The surface this binder covers is built around a helix that mixes charged and nonpolar side chains, together with the loop that follows it and part of a second helix. It belongs to the PaaX-like transcriptional repressor central Cas2-like domain-containing protein from the Parcubacteria group, and the binder is a nanobody.

Target sequence: MIVISYDIPVAFNKERNILRDMLRTLGLYMVHRSVWVGKVVLPERFVIDLNKLGVMDYVEILEVTKNGTLKTKN

Starting nanobody: QVQLQESGGGLVQPGGSLRLSCIASGRTFSLRGMGWFRQVPGKERTFVSGILLRSGITYYVNSVKGRFTISRDRAKNTVYLQMNSLKPEDTAVYYCAAREPGKNYSYWGQGTQVTVSS

Predicted structure:
């Protein structure tokens, strides 16, 4: 299970909306404002696209393992 | 509302190919994205591939990258999944899904069985 959260400044509203669209395309759903969850293995293409958006520093990607351990992914 | 109809599933040998089709009907102009998910008995449905209908950007789960291709035919309101080099681990029920702007996937087909077996 993946948890994605972000705190993207207002100056990057367009990029935030693009990110939301990417997350929905992967089948993730928002459980909280700026917090998304889902059972998906993130495609490598997604990480590349997120980096191209220029908002990586504002985004956290956490993976819940079999034993419930959270791991940050960049 | 939107209705989705899948077709193209079947039994194939390892290394074989299948092409799944998903025809959307109803208020299809409102759709933002479409995708393919698959489910093995006893497990949750998982993402396979998705396409953003406006931009044409596609995503694939790593296990199918290079083997599967999602595409669309705007004139027919149809999304395809070309599945090449099929493996036994690709055996599952494949579901087509669609979503509106700002919403999660809320339209689902009935599923089509794909079985890869010698």
């Amino acid at each position: 299970m993946i948890v994605i959260s972000y705190d993207i400044p207002v100056a990057f509203n367009k990029e935030r909306n693009i990110l939301r669209d990417m997350l929905r395309t992967l089948g993730l759903y928002m459980v909280h404002r700026s917090v998304w969850v889902g059972k998906v293995v993130l495609p490598e293409r997604f990480v590349i696209d997120l980096n191209k958006l220029g908002v990586m520093d504002y985004v956290e990607i956490l993976e819940v393992t079999k034993n419930g351990t959270l791991k940050t992914k960049n | 509302q939107v209705q989705l109809q899948e077709s193209g599933g079947g039994l194939v040998q390892p290394g074989g190919s299948l092409r799944l089709s998903c025809i959307a009907s109803g208020r299809t102009f409102s759709l933002r994205g479409m995708g393919w998910f698959r489910q093995v008995p006893g497990k949750e449905r998982t993402f396979v591939s998705g396409i953003l209908l406006r931009s044409g950007i596609t995503y694939y789960v790593n296990s199918v990258k290079g083997r599967f291709t999602i595409s669309r035919d705007r004139a027919k309101n149809t999304v395809y999944l070309q599945m090449n080099s099929l493996k036994p681990e690709d055996t599952a029920v494949y579901y087509c899904a669609a979503r509106e702007p700002g919403k999660n996937y809320s339209y689902w087909g009935q599923g089509t069985q794909v079985t890869v077996s010698s």

Numbering runs sequentially along each chain, with no antibody scheme applied. All structures and outcomes here are computed from models of the interface, and none is measured. Each trial makes its swaps in the incumbent, meaning the best design so far.

## Trial 1: positions 32 and 51

Swapping arginine 32 to leucine and isoleucine 51 to valine is likely to be very detrimental to binding, relative to the starting design. In CDR1, Arg32 rests against the target's Asp21 and forms a salt bridge with it, while Ile51 in CDR2 only grazes the target's Thr25. The variant cannot be placed reliably on the target. Losing the charge pair is the natural suspect, although the two swaps are not tested separately.

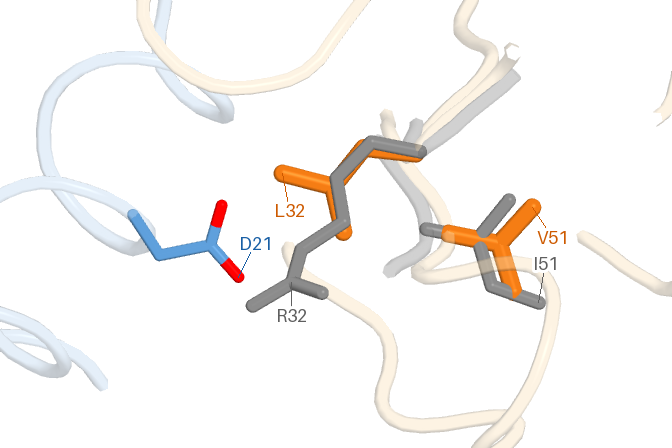
Arginine 32 to leucine and isoleucine 51 to valine, laid onto the earlier pose near the target's Asp21, with old side chains gray, new ones orange and target residues blue. Only one of the repeated predictions is pictured each time, with dashes for its possible hydrogen bonds; a bond that most other predictions lack is treated as absent in the text.

## Trial 2: positions 50 and 52

With glycine 50 to leucine and leucine 52 to proline, the predicted hold on the target loosens sharply. In the incumbent's CDR2, Gly50 just brushes the target's Thr25, and Leu52 lies against Asp21 and Thr25. Again no dependable pose emerges. Leucine may not fit where glycine sat, and proline may distort the backbone; either could be responsible.

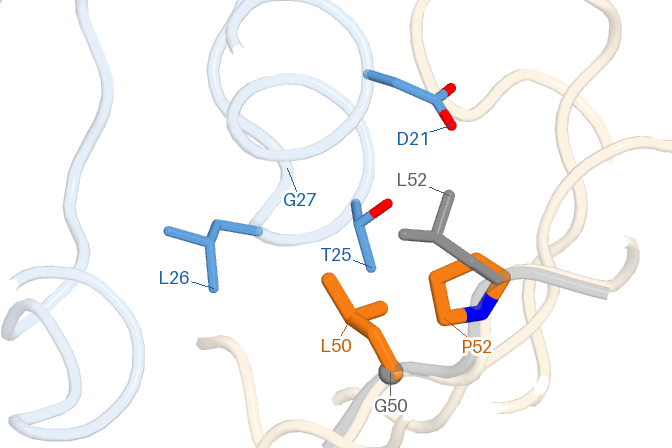
Leucine 52 to proline and glycine 50 to leucine, laid onto the earlier pose beside the target's Asp21, Thr25, Leu26 and Gly27.

## Trial 3: position 52

For the leucine 52 to methionine variant, predicted affinity improves greatly. Met52 keeps leucine's contacts with the target's Asp21 and Thr25 and also reaches Met22. Nearby, the binder's Tyr59 settles against the target's Asp49. A longer, flexible, unbranched side chain probably suits this spot because it can extend to the nonpolar Met22. This variant becomes the incumbent.

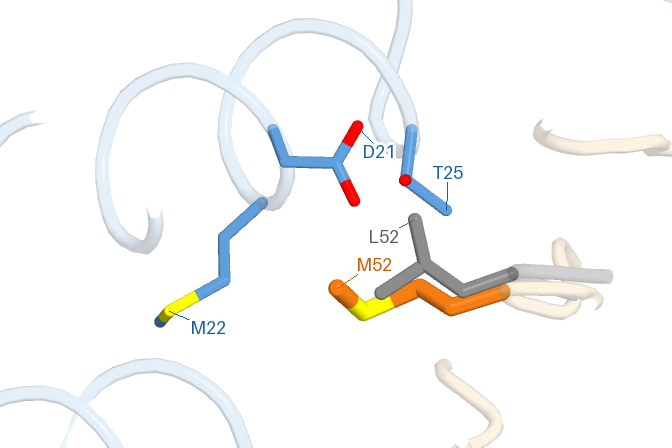
Leucine 52 to methionine, with the target's Asp21, Met22 and Thr25.

## Trial 4: positions 99 and 105

Arginine 99 to leucine plus tyrosine 105 to methionine gives a much looser predicted binder than the incumbent. In CDR3, Arg99 forms a salt bridge with the target's Asp21, hydrogen bonds to its backbone and to Thr25, and leans on Arg24. Leu99 touches Asp21 and Arg24 but has no polar group to offer.

Tyr105 covers the target's Thr25 and Gly27 and hydrogen bonds to the Thr25 backbone, whereas Met105 finds no lasting contact. A new contact between the binder's Phe37 and the target's Leu26 evidently cannot make up for the combined losses.

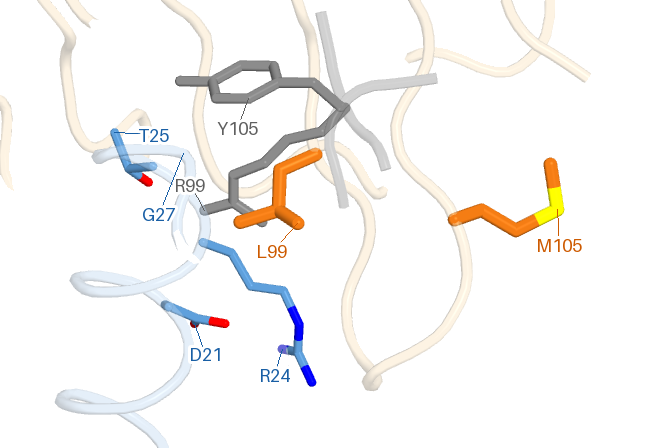
Arginine 99 to leucine and tyrosine 105 to methionine, with the target's Asp21, Arg24, Thr25 and Gly27.

## Trial 5: positions 59 and 102

Versus the incumbent, tyrosine 59 to proline with glycine 102 to arginine is predicted to bind worse. Tyr59 in CDR2 spans both target helices, touching Met22, Leu26, Pro43, Arg45, Phe46 and Asp49 and hydrogen bonding to Asp49. Proline only skims Arg45. In CDR3, Gly102's backbone hydrogen bond to the target's Arg24 gives way to an arginine that hardly meets Asp21 or Arg24.

The pose shifts, separating the binder's Phe37 from the target's Gly27 and the binder's Lys65 from the target's Glu44. Lost packing and like-charge repulsion may both contribute.

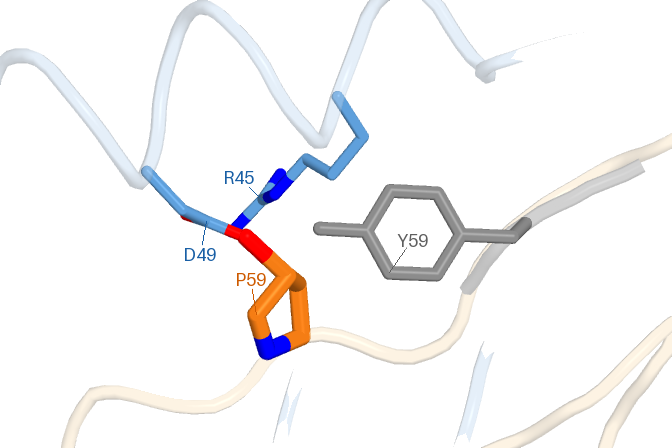
Tyrosine 59 to proline near the target's Arg45 and Asp49, with the old binder laid onto the new pose.

## Trial 6: position 99

Arginine 99 to glutamine is likely to do severe harm to binding. The modelled complex has no trustworthy pose, so nothing can be said about new contacts. Glutamine can hydrogen bond, but it is shorter and uncharged, and polarity alone seems unable to replace what arginine does at the target's Asp21, Arg24 and Thr25.

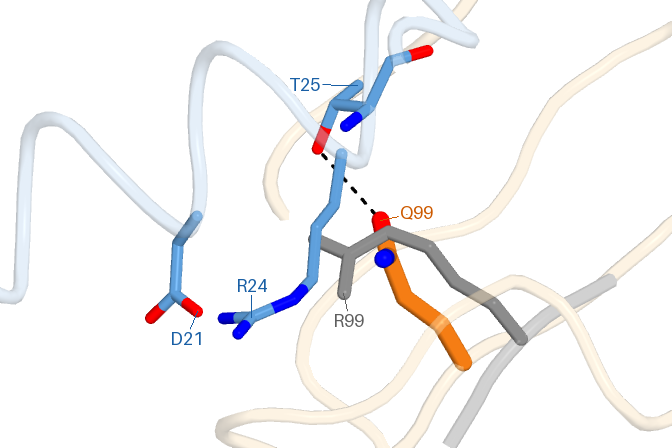
Arginine 99 to glutamine, with the target's Asp21, Arg24 and Thr25.

## Trial 7: position 99

With arginine 99 to tryptophan, the predicted hold is essentially unchanged, and the incumbent stays. Trp99 lies against the target's Asp21 and Arg24 without arginine's salt bridge or hydrogen bonds. The backbone hydrogen bond to Arg24 passes from the binder's Gly102 to its Lys103. The binder's Tyr59 picks up Thr25, and its Arg32 stops packing against Asp21.

So position 99 does not need a positive charge. Taken with the glutamine result, this suggests that a broad ring can make up for the missing polar bonds.

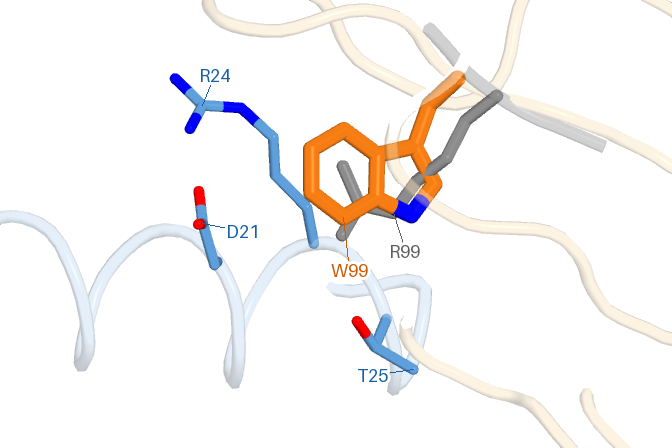
Arginine 99 to tryptophan, with the target's Asp21, Arg24 and Thr25.

## Trial 8: positions 99 and 102

For the variant with arginine 99 to tyrosine and glycine 102 to glutamate, predicted affinity improves. Tyr99 sets its ring against the target's Arg24 and Thr25 and retains hydrogen bonds to Thr25 and the Asp21 backbone, though the salt bridge goes. Glu102 replaces glycine's backbone bond with salt bridges to the target's Arg20 and Arg24. The binder's Tyr59 loses its packing against Asp49.

Both swaps make chemical sense beside a pair of arginines, since one removes a positive charge and the other adds a negative one. Their shares cannot be separated, and both pass into the new incumbent.

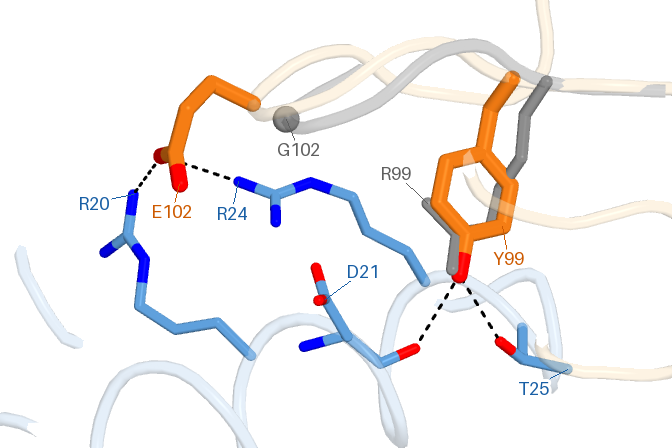
Arginine 99 to tyrosine and glycine 102 to glutamate, with the target's Arg20, Asp21, Arg24 and Thr25.

## Trial 9: position 54

Arginine 54 to glutamate yields a binder predicted to be about as tight as the incumbent. Neither side chain at this CDR2 position stays in touch with the target, which probably explains why reversing the charge matters so little. The binder's Tyr59 regains its packing against the target's Asp49, but the swap is not kept.

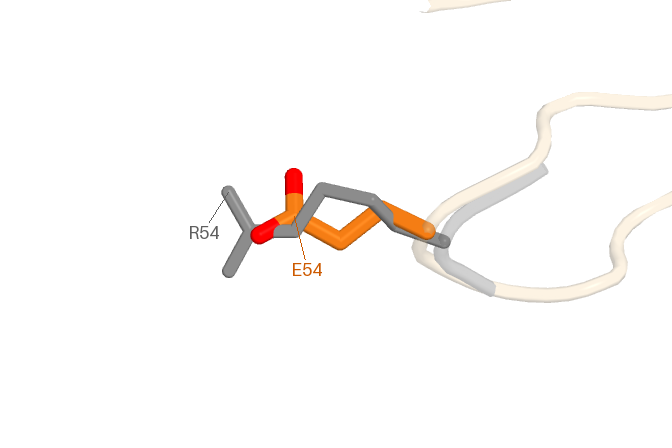
Arginine 54 to glutamate, with no target residue close enough to be drawn.

## Trial 10: position 57

Versus the incumbent, isoleucine 57 to tyrosine is expected to bind worse. Ile57 in CDR2 only grazes the target's Asp49, while Tyr57 presses against Arg45 and Asp49 and hydrogen bonds to both. Meanwhile the binder's Lys65 loses its salt bridge to the target's Glu44. That may offset the gains, but the contacts do not clearly explain the decline.

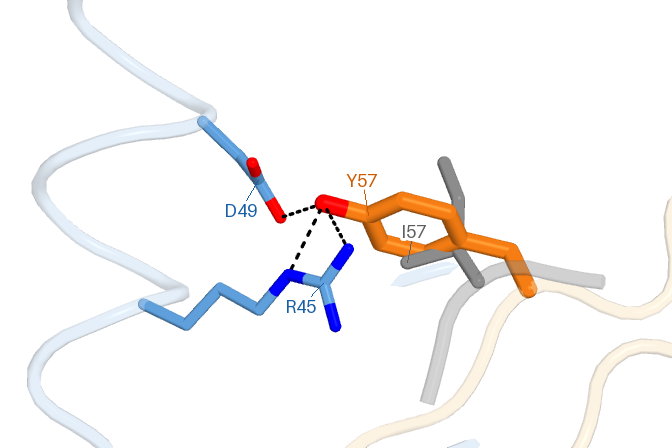
Isoleucine 57 to tyrosine, with the target's Arg45 and Asp49.

## Trial 11: positions 52 and 104

Methionine 52 to valine together with asparagine 104 to leucine is likely detrimental to binding. Val52 still meets the target's Asp21 and Thr25 but falls short of Met22. In CDR3, Leu104 rests on the target's Tyr29 just as asparagine does. The lost reach to Met22 is the likelier cause, in keeping with trial 3, though a cost at position 104 cannot be excluded.

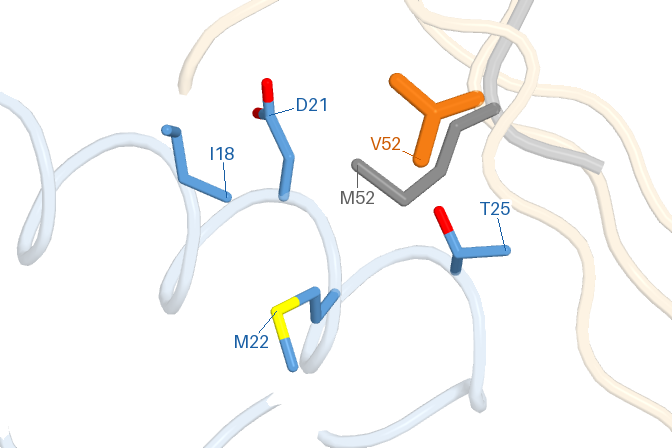
Methionine 52 to valine, with the target's Ile18, Asp21, Met22 and Thr25.

## Trial 12: positions 99 and 102

With tyrosine 99 to histidine and glutamate 102 to arginine, the modelled hold loosens greatly. His99 keeps the contact with the target's Arg24 and the hydrogen bond to Thr25, but loses the bond to the Asp21 backbone and the packing against Thr25. Arg102 gives up the salt bridges to the target's Arg20 and Arg24 and only brushes the latter. A smaller ring and a positive charge facing arginines are both plausible liabilities.

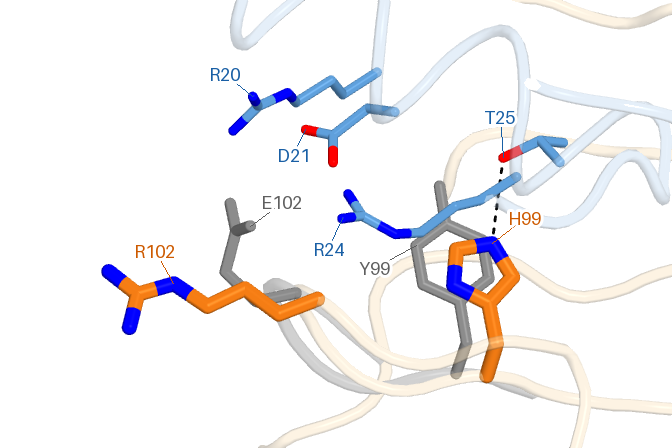
Tyrosine 99 to histidine and glutamate 102 to arginine, with the target's Arg20, Asp21, Arg24 and Thr25.

## Trial 13: positions 57 and 99

For the variant with isoleucine 57 to methionine and tyrosine 99 to histidine, predicted affinity declines steeply. Met57 reaches the target's Met22 and Asp49, more than isoleucine manages, while His99 loses the same contacts as before. Two large drops now share histidine, this one with Glu102 intact. That points toward a ring too small for the site, although histidine is never tried alone.

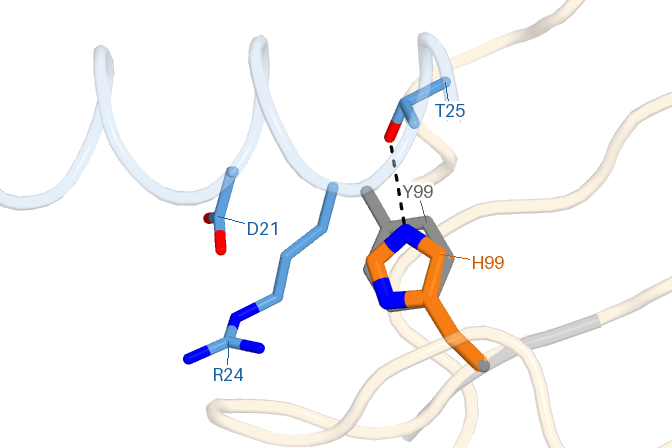
Tyrosine 99 to histidine, with the target's Asp21, Arg24 and Thr25.

## Trial 14: positions 52 and 59

Methionine 52 to isoleucine with tyrosine 59 to leucine produces a binder computed to be roughly as tight as the incumbent, which stays. Ile52 keeps the target's Asp21 and Met22 but lets go of Thr25. Leu59 covers Met22, Thr25 and Leu26, giving up tyrosine's contacts around the second helix.

Elsewhere, the binder's Asn62 gains a hydrogen bond to the target's Glu44 backbone, and its Asn104 gains one to Arg24. The binder's Phe47, Lys65 and Glu102 lose their links to the target's Val40, Glu44 and Arg24, respectively. The trades appear to balance, perhaps because the nonpolar patch at Met22 and Leu26 remains covered.

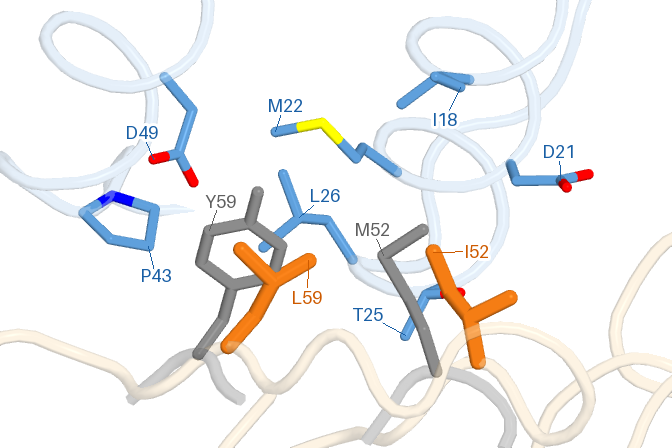
Tyrosine 59 to leucine and methionine 52 to isoleucine, with the target's Ile18, Asp21, Met22, Thr25, Leu26, Pro43 and Asp49.

## Trial 15: position 32

Versus the incumbent, arginine 32 to histidine is predicted to bind worse. Arginine's salt bridge and packing with the target's Asp21 shrink to a hydrogen bond. Histidine is shorter and mostly uncharged at neutral pH, so it is probably a poorer partner for the carboxylate. This lone swap supports the suspicion raised in trial 1.

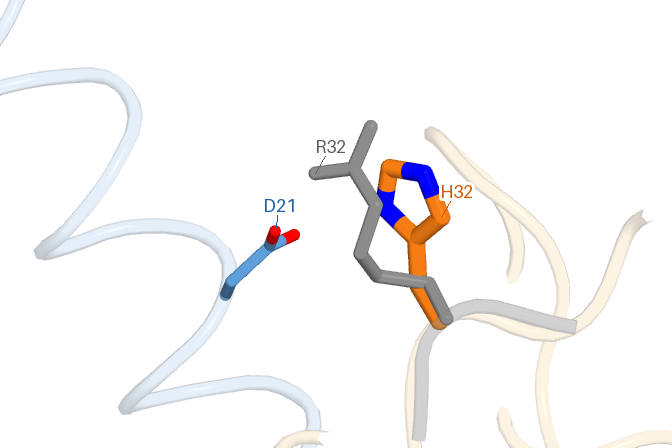
Arginine 32 to histidine, with the target's Asp21.

## Trial 16: positions 55 and 101

Serine 55 to leucine along with proline 101 to lysine is likely beneficial for binding. Ser55 in CDR2 has no stable partner, whereas Leu55 reaches the target's Ile18, extending nonpolar coverage along the first helix. Position 101 in CDR3 makes no lasting contact as either proline or lysine. Leucine offers the visible explanation, but lysine could act through loop shape. Both are carried into the new incumbent.

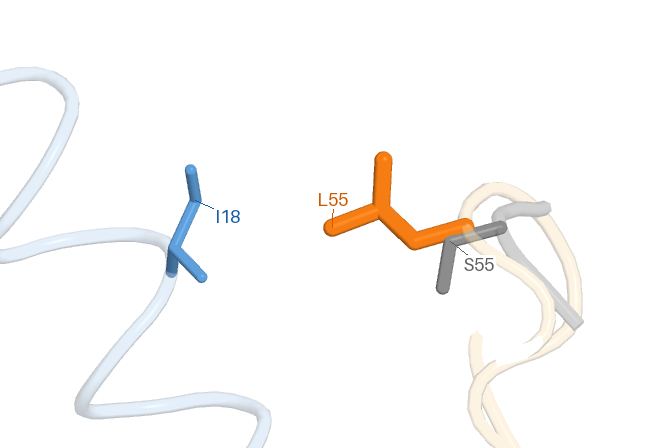
Serine 55 to leucine, with the target's Ile18.

## Trial 17: positions 32 and 105

With arginine 32 to lysine and tyrosine 105 to serine, the predicted hold loosens markedly. Lys32 keeps the charge but scarcely meets the target's Asp21, and the salt bridge disappears. Ser105 loses tyrosine's packing against the target's Thr25 and Gly27, along with the hydrogen bond to the Thr25 backbone.

The binder's Asn104 moves from the target's Tyr29 to Met30, and its Leu55 leaves Ile18. Either swap could drive this rearrangement, and neither is kept.

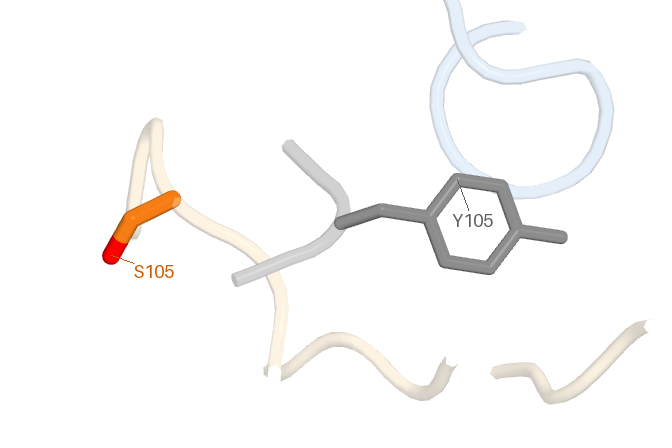
Tyrosine 105 to serine, with the old binder laid onto the new pose and no target residue close enough to be drawn.

## What this target wants from a binder

The best design overall is the one from trial 16, which adds Met52, Leu55, Tyr99, Lys101 and Glu102 to the starting nanobody. Its interface is modelled with confidence, and it is predicted to bind far better than the start.

Final nanobody: QVQLQESGGGLVQPGGSLRLSCIASGRTFSLRGMGWFRQVPGKERTFVSGIMLRLGITYYVNSVKGRFTISRDRAKNTVYLQMNSLKPEDTAVYYCAAYEKEKNYSYWGQGTQVTVSS

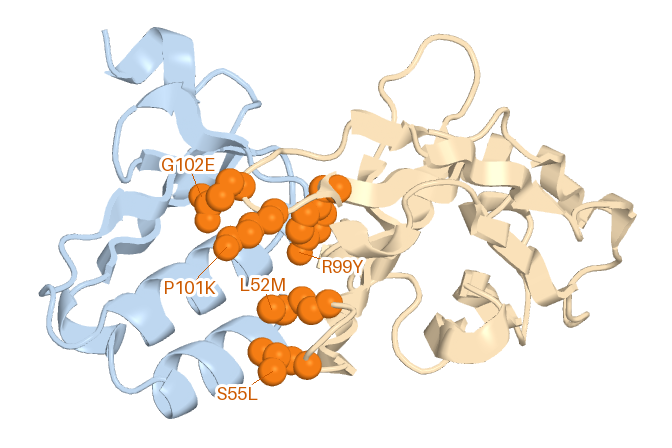
The whole final complex, with the target pale blue, the binder pale orange and the side chains that differ from the start as orange spheres.

The predictions favor matching both sides of the target's first helix. On the charged side, that means arginine at binder position 32 for Asp21 and glutamate at 102 for Arg20 and Arg24. Position 99 prefers a large side chain, with tyrosine in the best design and arginine and tryptophan both workable.

On the nonpolar side, they favor a residue at 52 that reaches the target's Met22, with methionine giving the clearest gain, and probably leucine at 55 for Ile18. Tyrosine at 59 covers Met22 and Leu26 and bridges to the second helix, though leucine is tolerated alongside Ile52. Tyrosine at 105 appears worth keeping against Thr25 and Gly27, although it is only ever replaced in pairs of swaps.

The framework completes the modelled interface, with the binder's Phe37 on the target's Gly27 and its Phe47 on Leu26 and Val40. The binder's Glu44 pairs with the target's Lys39, and its Lys65 with the target's Glu44.

The predictions argue against histidine at 32 and glutamine at 99. With less certainty, because the swaps come in pairs, they also disfavor leucine or lysine at 32, leucine or histidine at 99, arginine at 102, valine at 52, leucine at 50, and proline at 52 or 59. Reversing the charge at 54 brings no predicted benefit, and tyrosine at 57 lowers predicted affinity despite its added contacts.